# Side-chain swaps in a minibinder against a DUF1934 protein

A phenylalanine on a loop marked one edge of the binding site on the target, a DUF1934 domain-containing protein from Bacillaceae. Beside it, strands presented nonpolar side chains bordered by acidic ones. All structures and binding effects here were computed from a predicted interface, and none was measured.

Target sequence: MTESTPVQIHVLSEIQNGQEKETIEMNTTGEYIEKGTYSYLRYEETHELGAVKTTVKMNEHEVIVMRSGAITMKQRFIKDTVTLTDYGTPFGKLQLETKTNSLSIKKAELESRLVILYDLQIDVNETHVHKLVITYKEA

Starting binder sequence: SEEEKMKELIAFMKKYRKENNKEDHNIVDILREVIDIVKEAKKIVGEENEELSYILRNLKKLMIRFFRV

This is the structural model for those sequences.
């Protein structure tokens, strides 16, 4: 039995590579599901490479972001832990390292917010510093 | 729009990869190669060259945005 709630979702990504900083924002609608000890957000977005379906699986210990469509990835965030992600694109696959520096979920009556601070190591010579903020509330 | 320019850059990179027998190189390596070529061109032409600076900024932007969540 799946119980889902329509939600308004705001995604803010701040990404820094040395002196270069990019900010990407998106507002969309999606679904919120609670199942077992996990909460889930499900939504669609348009990536530079095409349409992507995104699922955010989260609890107080970890967050898993799963994307399929124009890109394929399963990125796991655990505070103070390095995890490996296979990042699939039409141009081939990359193995990326995620070092989660901070992981915070704040559930409130009007809206809830997930904040992840992490380093994404593209390879030995390039690391991007990320701040990901996902805010959701009943639609 | 910037979104259309990014799509054009992605299409160019895909074509460049195929036409230059770089299909066995990942897209990140190819993008870095192009960025390095533009940086070297700036050293030769002049660091303040507006067209090369614009190209370099957009290539760096693509590198960053490619890995957004």
């Amino acid at each position: 039995m799946t119980e889902s709630t329509p939600v308004q979702i705001h995604v803010l990504s701040e990404i820094q590579n040395g002196q270069e900083k990019e900010t990407i924002e998106m507002n969309t609608t999606g679904e919120y599901i609670e199942k077992g000890t996990y909460s889930y957000l499900r939504y669609e977005e348009t990536h530079e490479l095409g349409a992507v379906k995104t699922t955010v699986k989260m609890n107080e210990h970890e967050v898993i972001v799963m994307r399929s469509g124009a890109i394929t990835m399963k990125q796991r965030f655990i505070k103070d832990t390095v995890t490996l992600t296979d990042y699939g694109t039409p141009f081939g696959k990359l193995q990326l390292e995620t070092k989660t520096n901070s992981l915070s979920i704040k559930k409130a009556e009007l809206e809830s917010r997930l904040v992840i601070l992490y380093d994404l190591q593209i390879d030995v010579n390039e690391t991007h510093v990320h701040k990901l903020v996902i805010t959701y509330k009943e639609a | 729009s910037e979104e259309e320019k990014m799509k054009e850059l992605i299409a160019f990179m895909k074509k460049y990869r195929k036409e230059n027998n770089k299909e066995d190189h990942n897209i990140v390596d190819i993008l870095r190669e192009v960025i390095d070529i533009v940086k070297e061109a700036k050293k030769i032409v002049g660091e303040e060259n507006e067209e090369l600076s614009y190209i370099l900024r957009n290539l760096k932007k693509l590198m960053i945005r490619f890995f957004r969540v």

The 69-residue binder met the target with three helices and a short C-terminal tail. Helix 1 lay against target F91, helix 2 reached target L94 and I122, and helix 3 ran past target E22. Each trial modified the best design so far, the incumbent.

## Trial 1. F67→Y and V69→I

Both swaps fell in the binder's tail, where F67 sat among target Y87, L94, L96, L120, I122 and H128, and V69 touched target V65 and L132. Predicted binding strength was lower than for the incumbent. The variant could not be placed reliably. A hydroxyl may have suited the largely nonpolar pocket poorly, although the swaps were not separated.

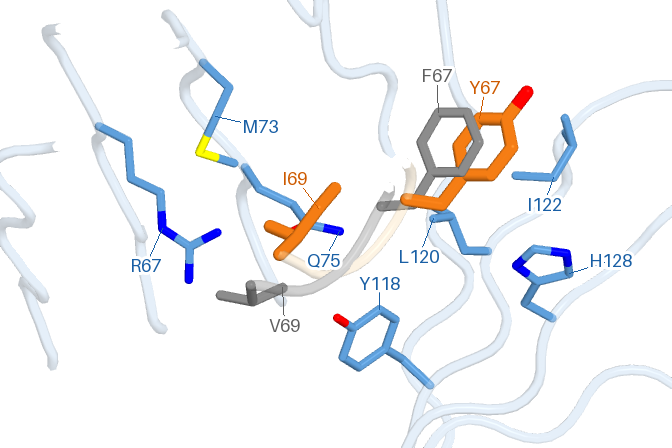
Binder swaps F67→Y and V69→I near target Q75, Y118 and L120, with old side chains gray, new ones orange and target residues blue. Throughout, dashed lines are the polar contacts of just the one model drawn; only those that persist from model to model count as bonds in the text.

## Trial 2. R65→Y and F67→Q

Binder R65, on helix 3, formed salt bridges with target E22 and E48, while F67 filled the leucine-lined pocket. The computed verdict was a severely impaired binder. No dependable pose emerged. Removing a complementary charge and putting an amide among leucines were both plausible costs.

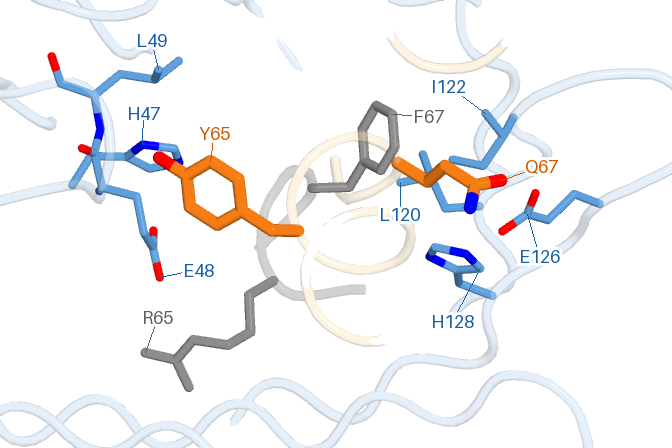
R65→Y and F67→Q overlaid on the incumbent's pose, near target E48, L120 and I122.

## Trial 3. K14→Y and M63→D

Binder K14, on helix 1, rested against target F91, and M63, on helix 3, grazed target E126 and H128. With these swaps, predicted binding went down against the incumbent. The new contacts were uncertain. Aspartate might have been repelled by target E126, or tyrosine might have crowded the target loop.

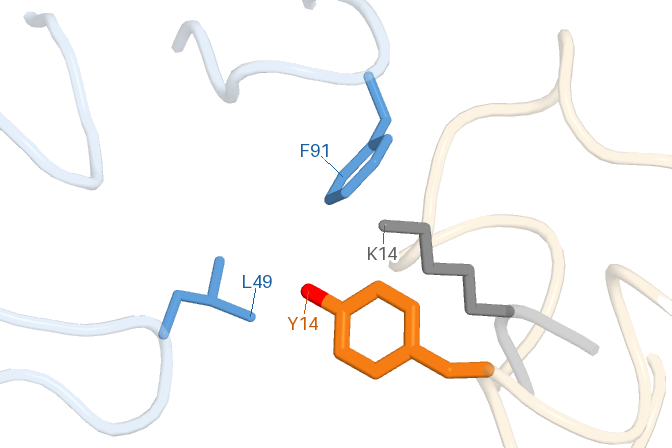
K14→Y beside target L49 and F91.

## Trial 4. R17→E and K60→E

On helix 1, binder R17 lay against target F91 and hydrogen-bonded to its backbone; on helix 3, K60 only brushed target E20. The variant was predicted to bind worse. Its placement was unresolved, but both charge reversals probably made the binder less compatible with an acidic site.

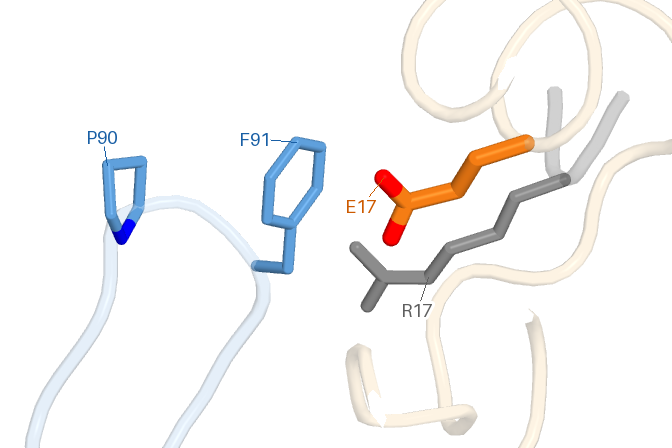
R17→E beside target P90 and F91.

## Trial 5. I10→H and N26→M

Binder I10, on helix 1, nestled against target E48, L49 and F91, and the binder's loop residue N26 touched target L94. The variant was expected to bind less tightly than the incumbent. Without a trustworthy pose the cause stayed open, though polar histidine may have fitted poorly between nonpolar neighbours.

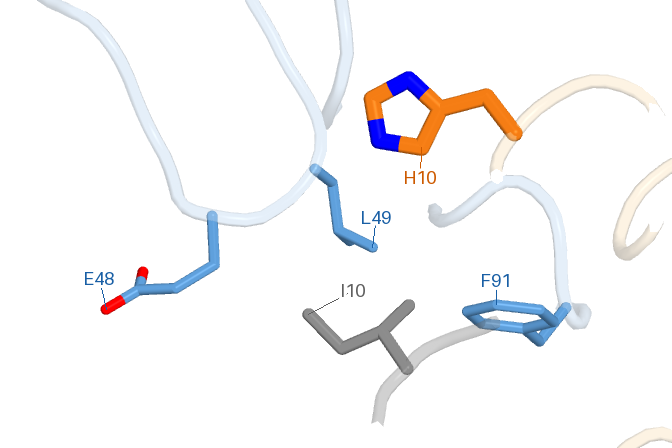
I10→H overlaid on the incumbent's pose, near target E48, L49 and F91.

## Trial 6. V28→L and V69→S

Binder V28, on helix 2, contacted target L94 and I122, and the terminal V69 contacted target V65 and L132. This pair outperformed the incumbent in the prediction and was carried forward.

Binder L28 kept the contact with target I122. S69 hydrogen-bonded to target Q75 and Y118, with backbone hydrogen bonds to target R67 and Y118. Elsewhere, binder M13 met target F91, and the backbone bond to target Y87 passed from binder F66 to F67. A small polar terminus may have satisfied groups that valine could not, though L28 may also have contributed.

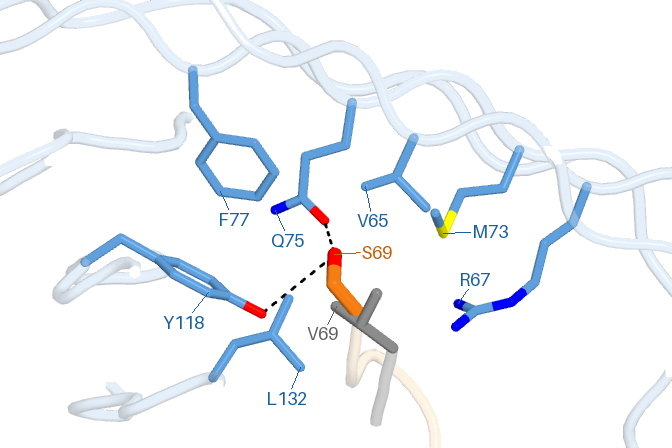
V69→S among target V65, R67, Q75 and Y118.

## Trial 7. F66→S and S69→I

Binder F66, at the end of helix 3, leaned on target H47, L49 and T89, while S69 bonded to target R67, Q75 and Y118. Modelled binding strength was far lower than for the incumbent. The geometry was uncertain, but serine presumably gave up nonpolar packing at position 66, and isoleucine offered no hydroxyl at 69.

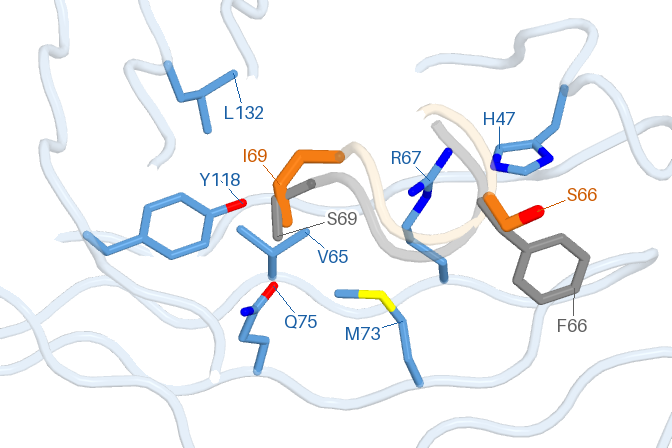
F66→S and S69→I near target H47, Q75 and Y118.

## Trial 8. M63→N and R68→D

Binder M63 skimmed target I122, E126 and H128. In the tail, R68 lay across target I15 and I24 and paired with target E48. The prediction was a greatly weakened binder with no settled pose. Aspartate probably turned attraction to target E48 into repulsion and lacked arginine's reach.

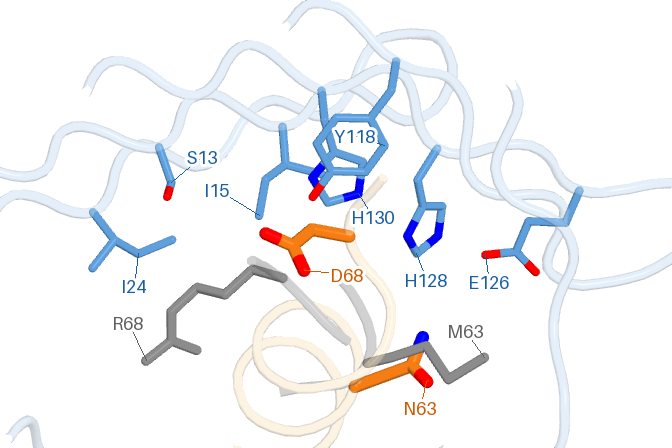
M63→N and R68→D overlaid on the incumbent's pose, near target I15, I24 and E126.

## Trial 9. R17→Y and R68→T

Binder R17 hydrogen-bonded to the backbone of target P90 and F91, and R68 formed a salt bridge with target E48. Computed binding fell sharply against the incumbent.

Y17 still touched target F91 and bonded to its backbone, and T68 still met target I15 and I24. However, the salt bridge and the bond to target P90 disappeared, as did the backbone bond between binder S69 and target Y118. The retained packing apparently could not compensate for these polar losses.

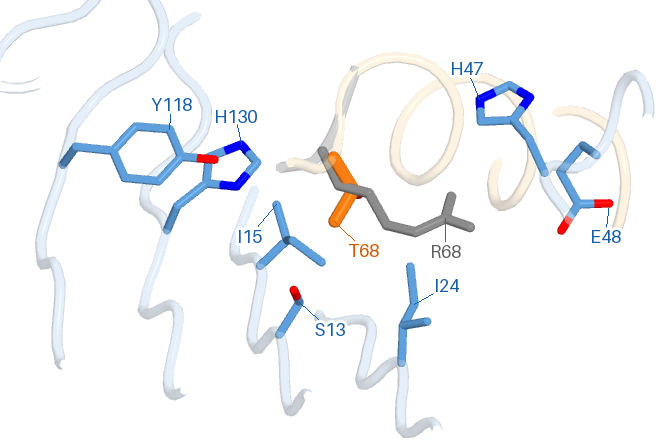
R68→T near target I15, I24 and E48.

## Trial 10. R32→Y and L62→T

Binder R32, on helix 2, formed salt bridges with target D123 and E126, and L62, on helix 3, touched target E48. The variant was predicted to bind much worse and could not be positioned with confidence. Either swap could have been responsible: tyrosine removed a charge, while threonine is smaller than leucine and less favorable in helices.

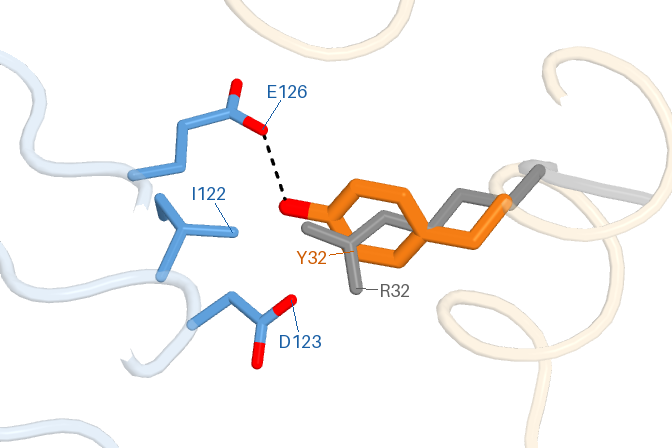
R32→Y beside target I122, D123 and E126.

## Trial 11. N26→F and R68→V

Binder N26 touched target L94, and R68 spanned target I15, I24 and E48. The variant was expected to bind far less tightly than the incumbent. No reliable contacts could be read. Valine, like aspartate and threonine before it, lacked arginine's length and positive charge, which suggested a shared cause.

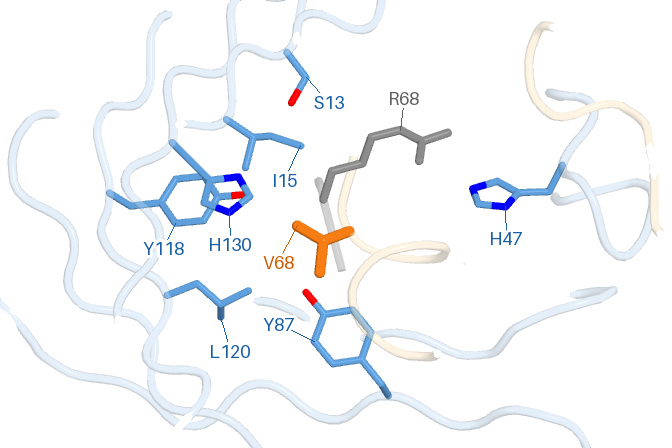
R68→V near target I15, H47 and Y118.

## Trial 12. R65→N and F67→E

Binder R65 paired with target E22 and E48, and F67 lay among target Y87, L94, L96 and L120. These swaps underperformed the incumbent by a wide computed margin, leaving the pose undefined. Burying a carboxylate among leucines was probably costly, and neutral asparagine could not replace the salt bridges.

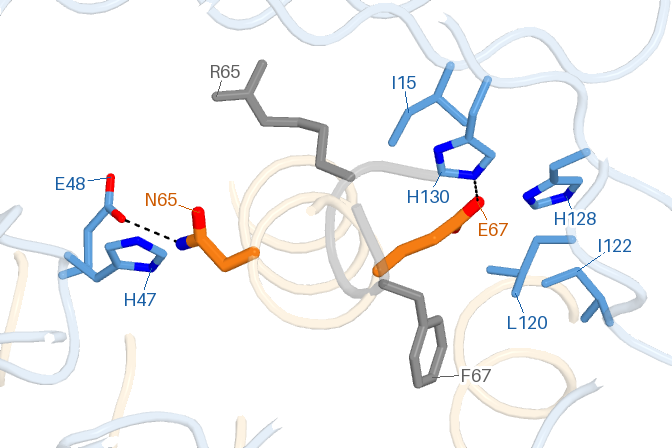
R65→N and F67→E near target E48, L120 and H128.

## Trial 13. K14→L and F66→L

Binder K14 touched target F91, and F66 rested on target H47, L49 and T89. Predicted binding strength was higher than for the incumbent, and both swaps were kept.

L14 lay against target F91, while L66 retained the backbone hydrogen bond to target H47 but shed the ring's packing. Binder I10 and I30 gained contact with target F91, and binder I27 with target L49. A more nonpolar helix 1 and a smaller residue at 66 may together have let the helices close around the target's phenylalanine.

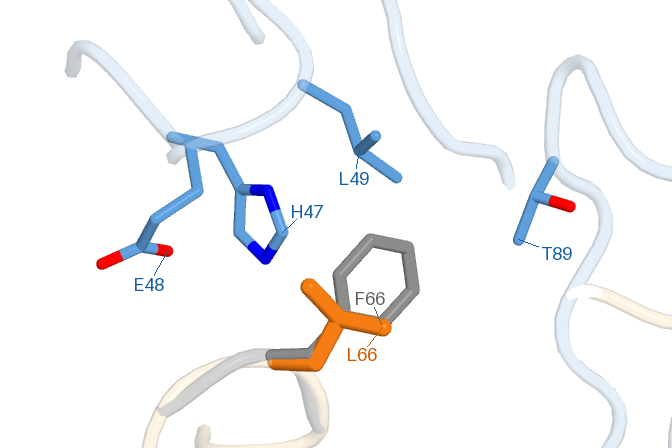
F66→L beside target H47, L49 and T89.

## Trial 14. R17→K and R32→Y

In the new incumbent, binder R17 rested on target F91, and R32 paired with target D123 and E126. The variant was predicted to bind better and became the incumbent.

K17 both touched target F91 and hydrogen-bonded to its backbone. Y32 lay against target D123 and hydrogen-bonded to target E126, and binder K61 gained a salt bridge with target E22. Lysine may have fitted the loop better while preserving the charge. Tyrosine was evidently acceptable at 32, which pointed toward L62→T as the liability in trial 10, although the backgrounds differed.

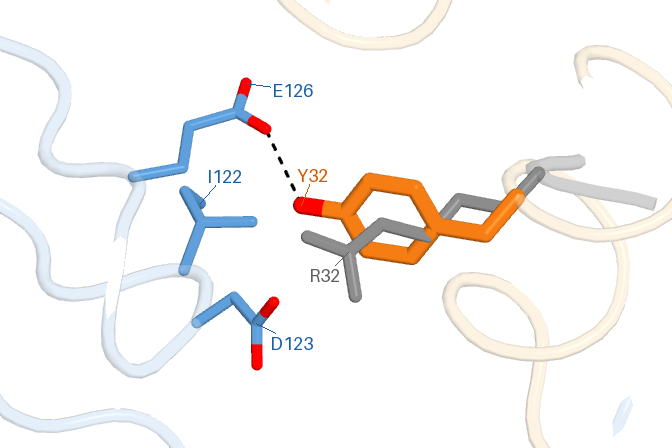
R32→Y with target I122, D123 and E126.

## Trial 15. R65→D and S69→T

Binder R65 bridged target E22 and E48, while S69 touched target V65 and F77 and bonded to target R67, Q75 and Y118. The computed verdict was a markedly poorer binder.

D65 placed a negative charge close to both target glutamates, whereas T69 still hydrogen-bonded to the same partners as serine. Repulsion at position 65 was therefore the likelier cause, and new salt bridges from binder K60 and R68 to target E20 and E45, respectively, apparently did not offset it.

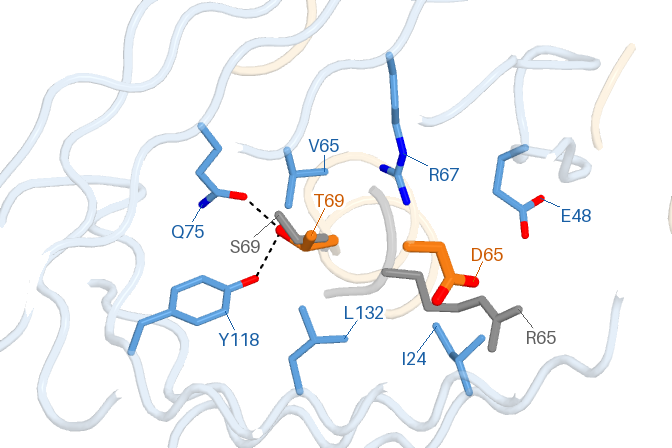
R65→D and S69→T near target E48, Q75 and Y118.

## Trial 16. K61→A and F67→Y

Binder K61, on helix 3, paired with target E22, and F67 occupied the pocket lined by target L94, L96 and L120. Predicted binding dropped steeply against the incumbent, and no pose was convincing. As in trial 1, the pocket may have disfavored a hydroxyl, here compounded by removal of a salt bridge.

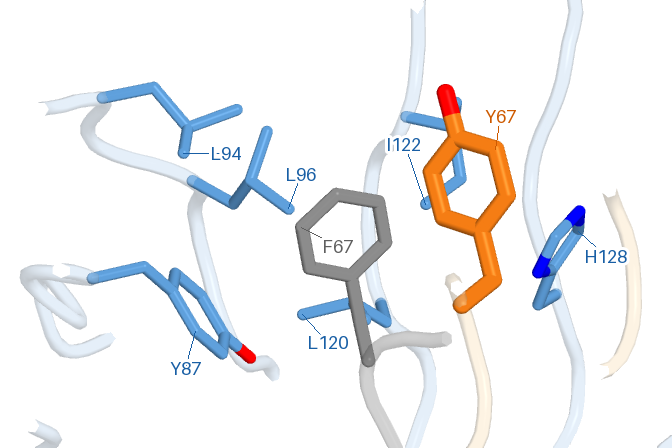
F67→Y overlaid on the incumbent's pose, among target Y87, L94, L96 and L120.

## Trial 17. M13→I and Y32→T

Binder M13, on helix 1, touched target F91, and Y32 engaged target D123 and E126. The variant was modelled as binding much worse. Neither new residue held a consistent target contact, and binder I27 and I30 lost touch with target L94 and F91, respectively. Both β-branched replacements were probably too short to span the gap.

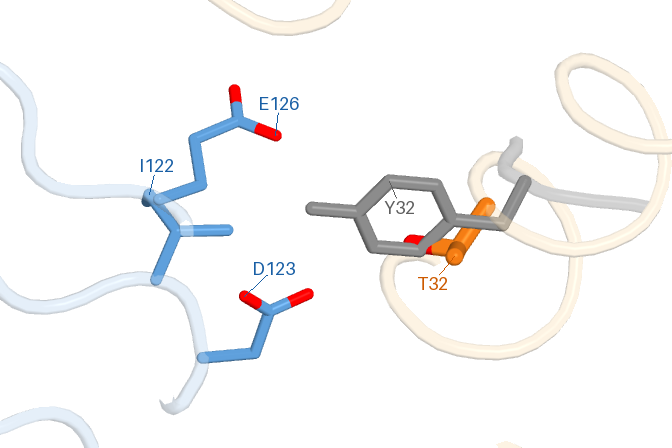
Y32→T beside target I122, D123 and E126.

## Trial 18. M13→V and R68→E

Binder M13 reached target F91, and R68 contacted target I15, I24 and E48. The variant was expected to bind far more weakly than the incumbent. Its arrangement was uncertain, but valine may have fallen short of the target's ring, and glutamate was probably repelled by target E48.

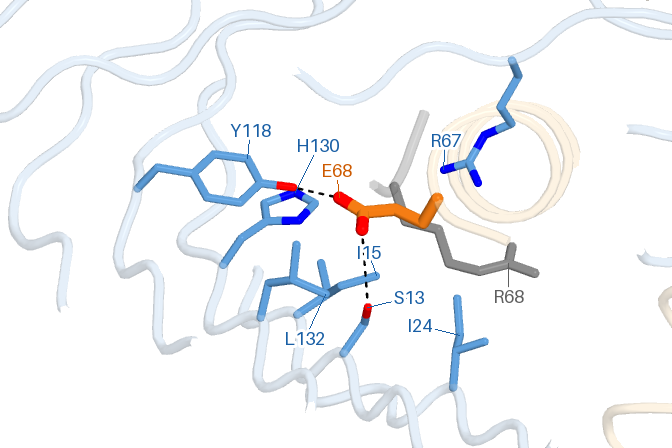
R68→E near target I15, I24 and R67.

## Trial 19. L66→F and F67→D

Binder L66 touched target L49 and made a backbone bond with target H47, while F67 sat against target Y87 and the pocket leucines. This pair fell far short of the incumbent in the prediction and gave no credible pose. Because earlier incumbents had accommodated phenylalanine at 66, aspartate in the nonpolar pocket was the likelier cause.

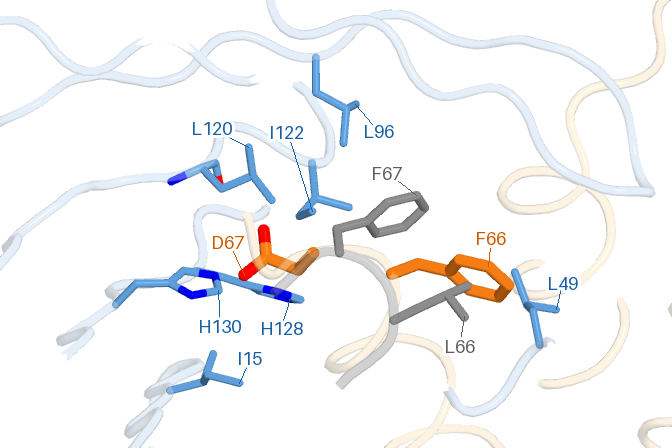
L66→F and F67→D overlaid on the incumbent's pose, near target L49, L96 and L120.

## What the predictions favored

The best design came from trial 14 and carried K14→L, R17→K, V28→L, R32→Y, F66→L and V69→S. It was predicted to bind far better than the starting design, with a confidently modelled interface.

Final binder sequence: SEEEKMKELIAFMLKYKKENNKEDHNILDILYEVIDIVKEAKKIVGEENEELSYILRNLKKLMIRLFRS

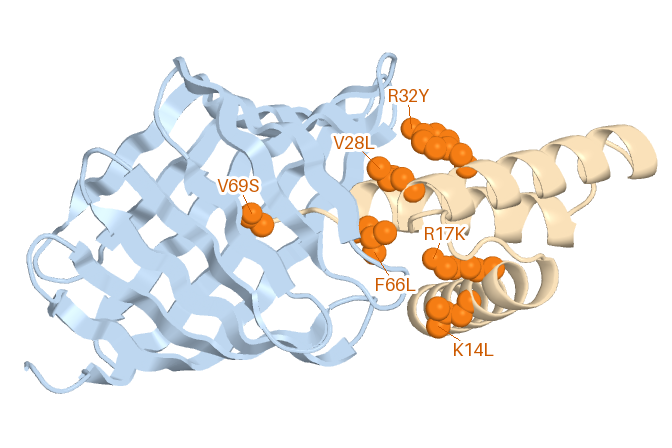
The whole final complex, with the target pale blue, the binder pale orange and side chains that differ from the start as orange spheres.

Because swaps always came in pairs, preferences at single positions remained inferences. Around target F91, the predictions favored nonpolar side chains at binder I10, M13, L14, I27 and I30, with K17 bonding to the target backbone. They also favored leucines at binder positions 28 and 66, and a residue at 32 long enough to reach target D123 and E126, such as tyrosine.

At the binder's C-terminal end, the predictions favored phenylalanine at 67 for the nonpolar pocket, long positive side chains at 61, 65 and 68 for target E22 and E48, and a small hydroxyl-bearing residue at 69 near target Q75 and Y118. They argued against acidic or short residues at binder positions 65 and 68, β-branched residues at 13 and 32, and polar replacements at 67, even one as conservative as tyrosine.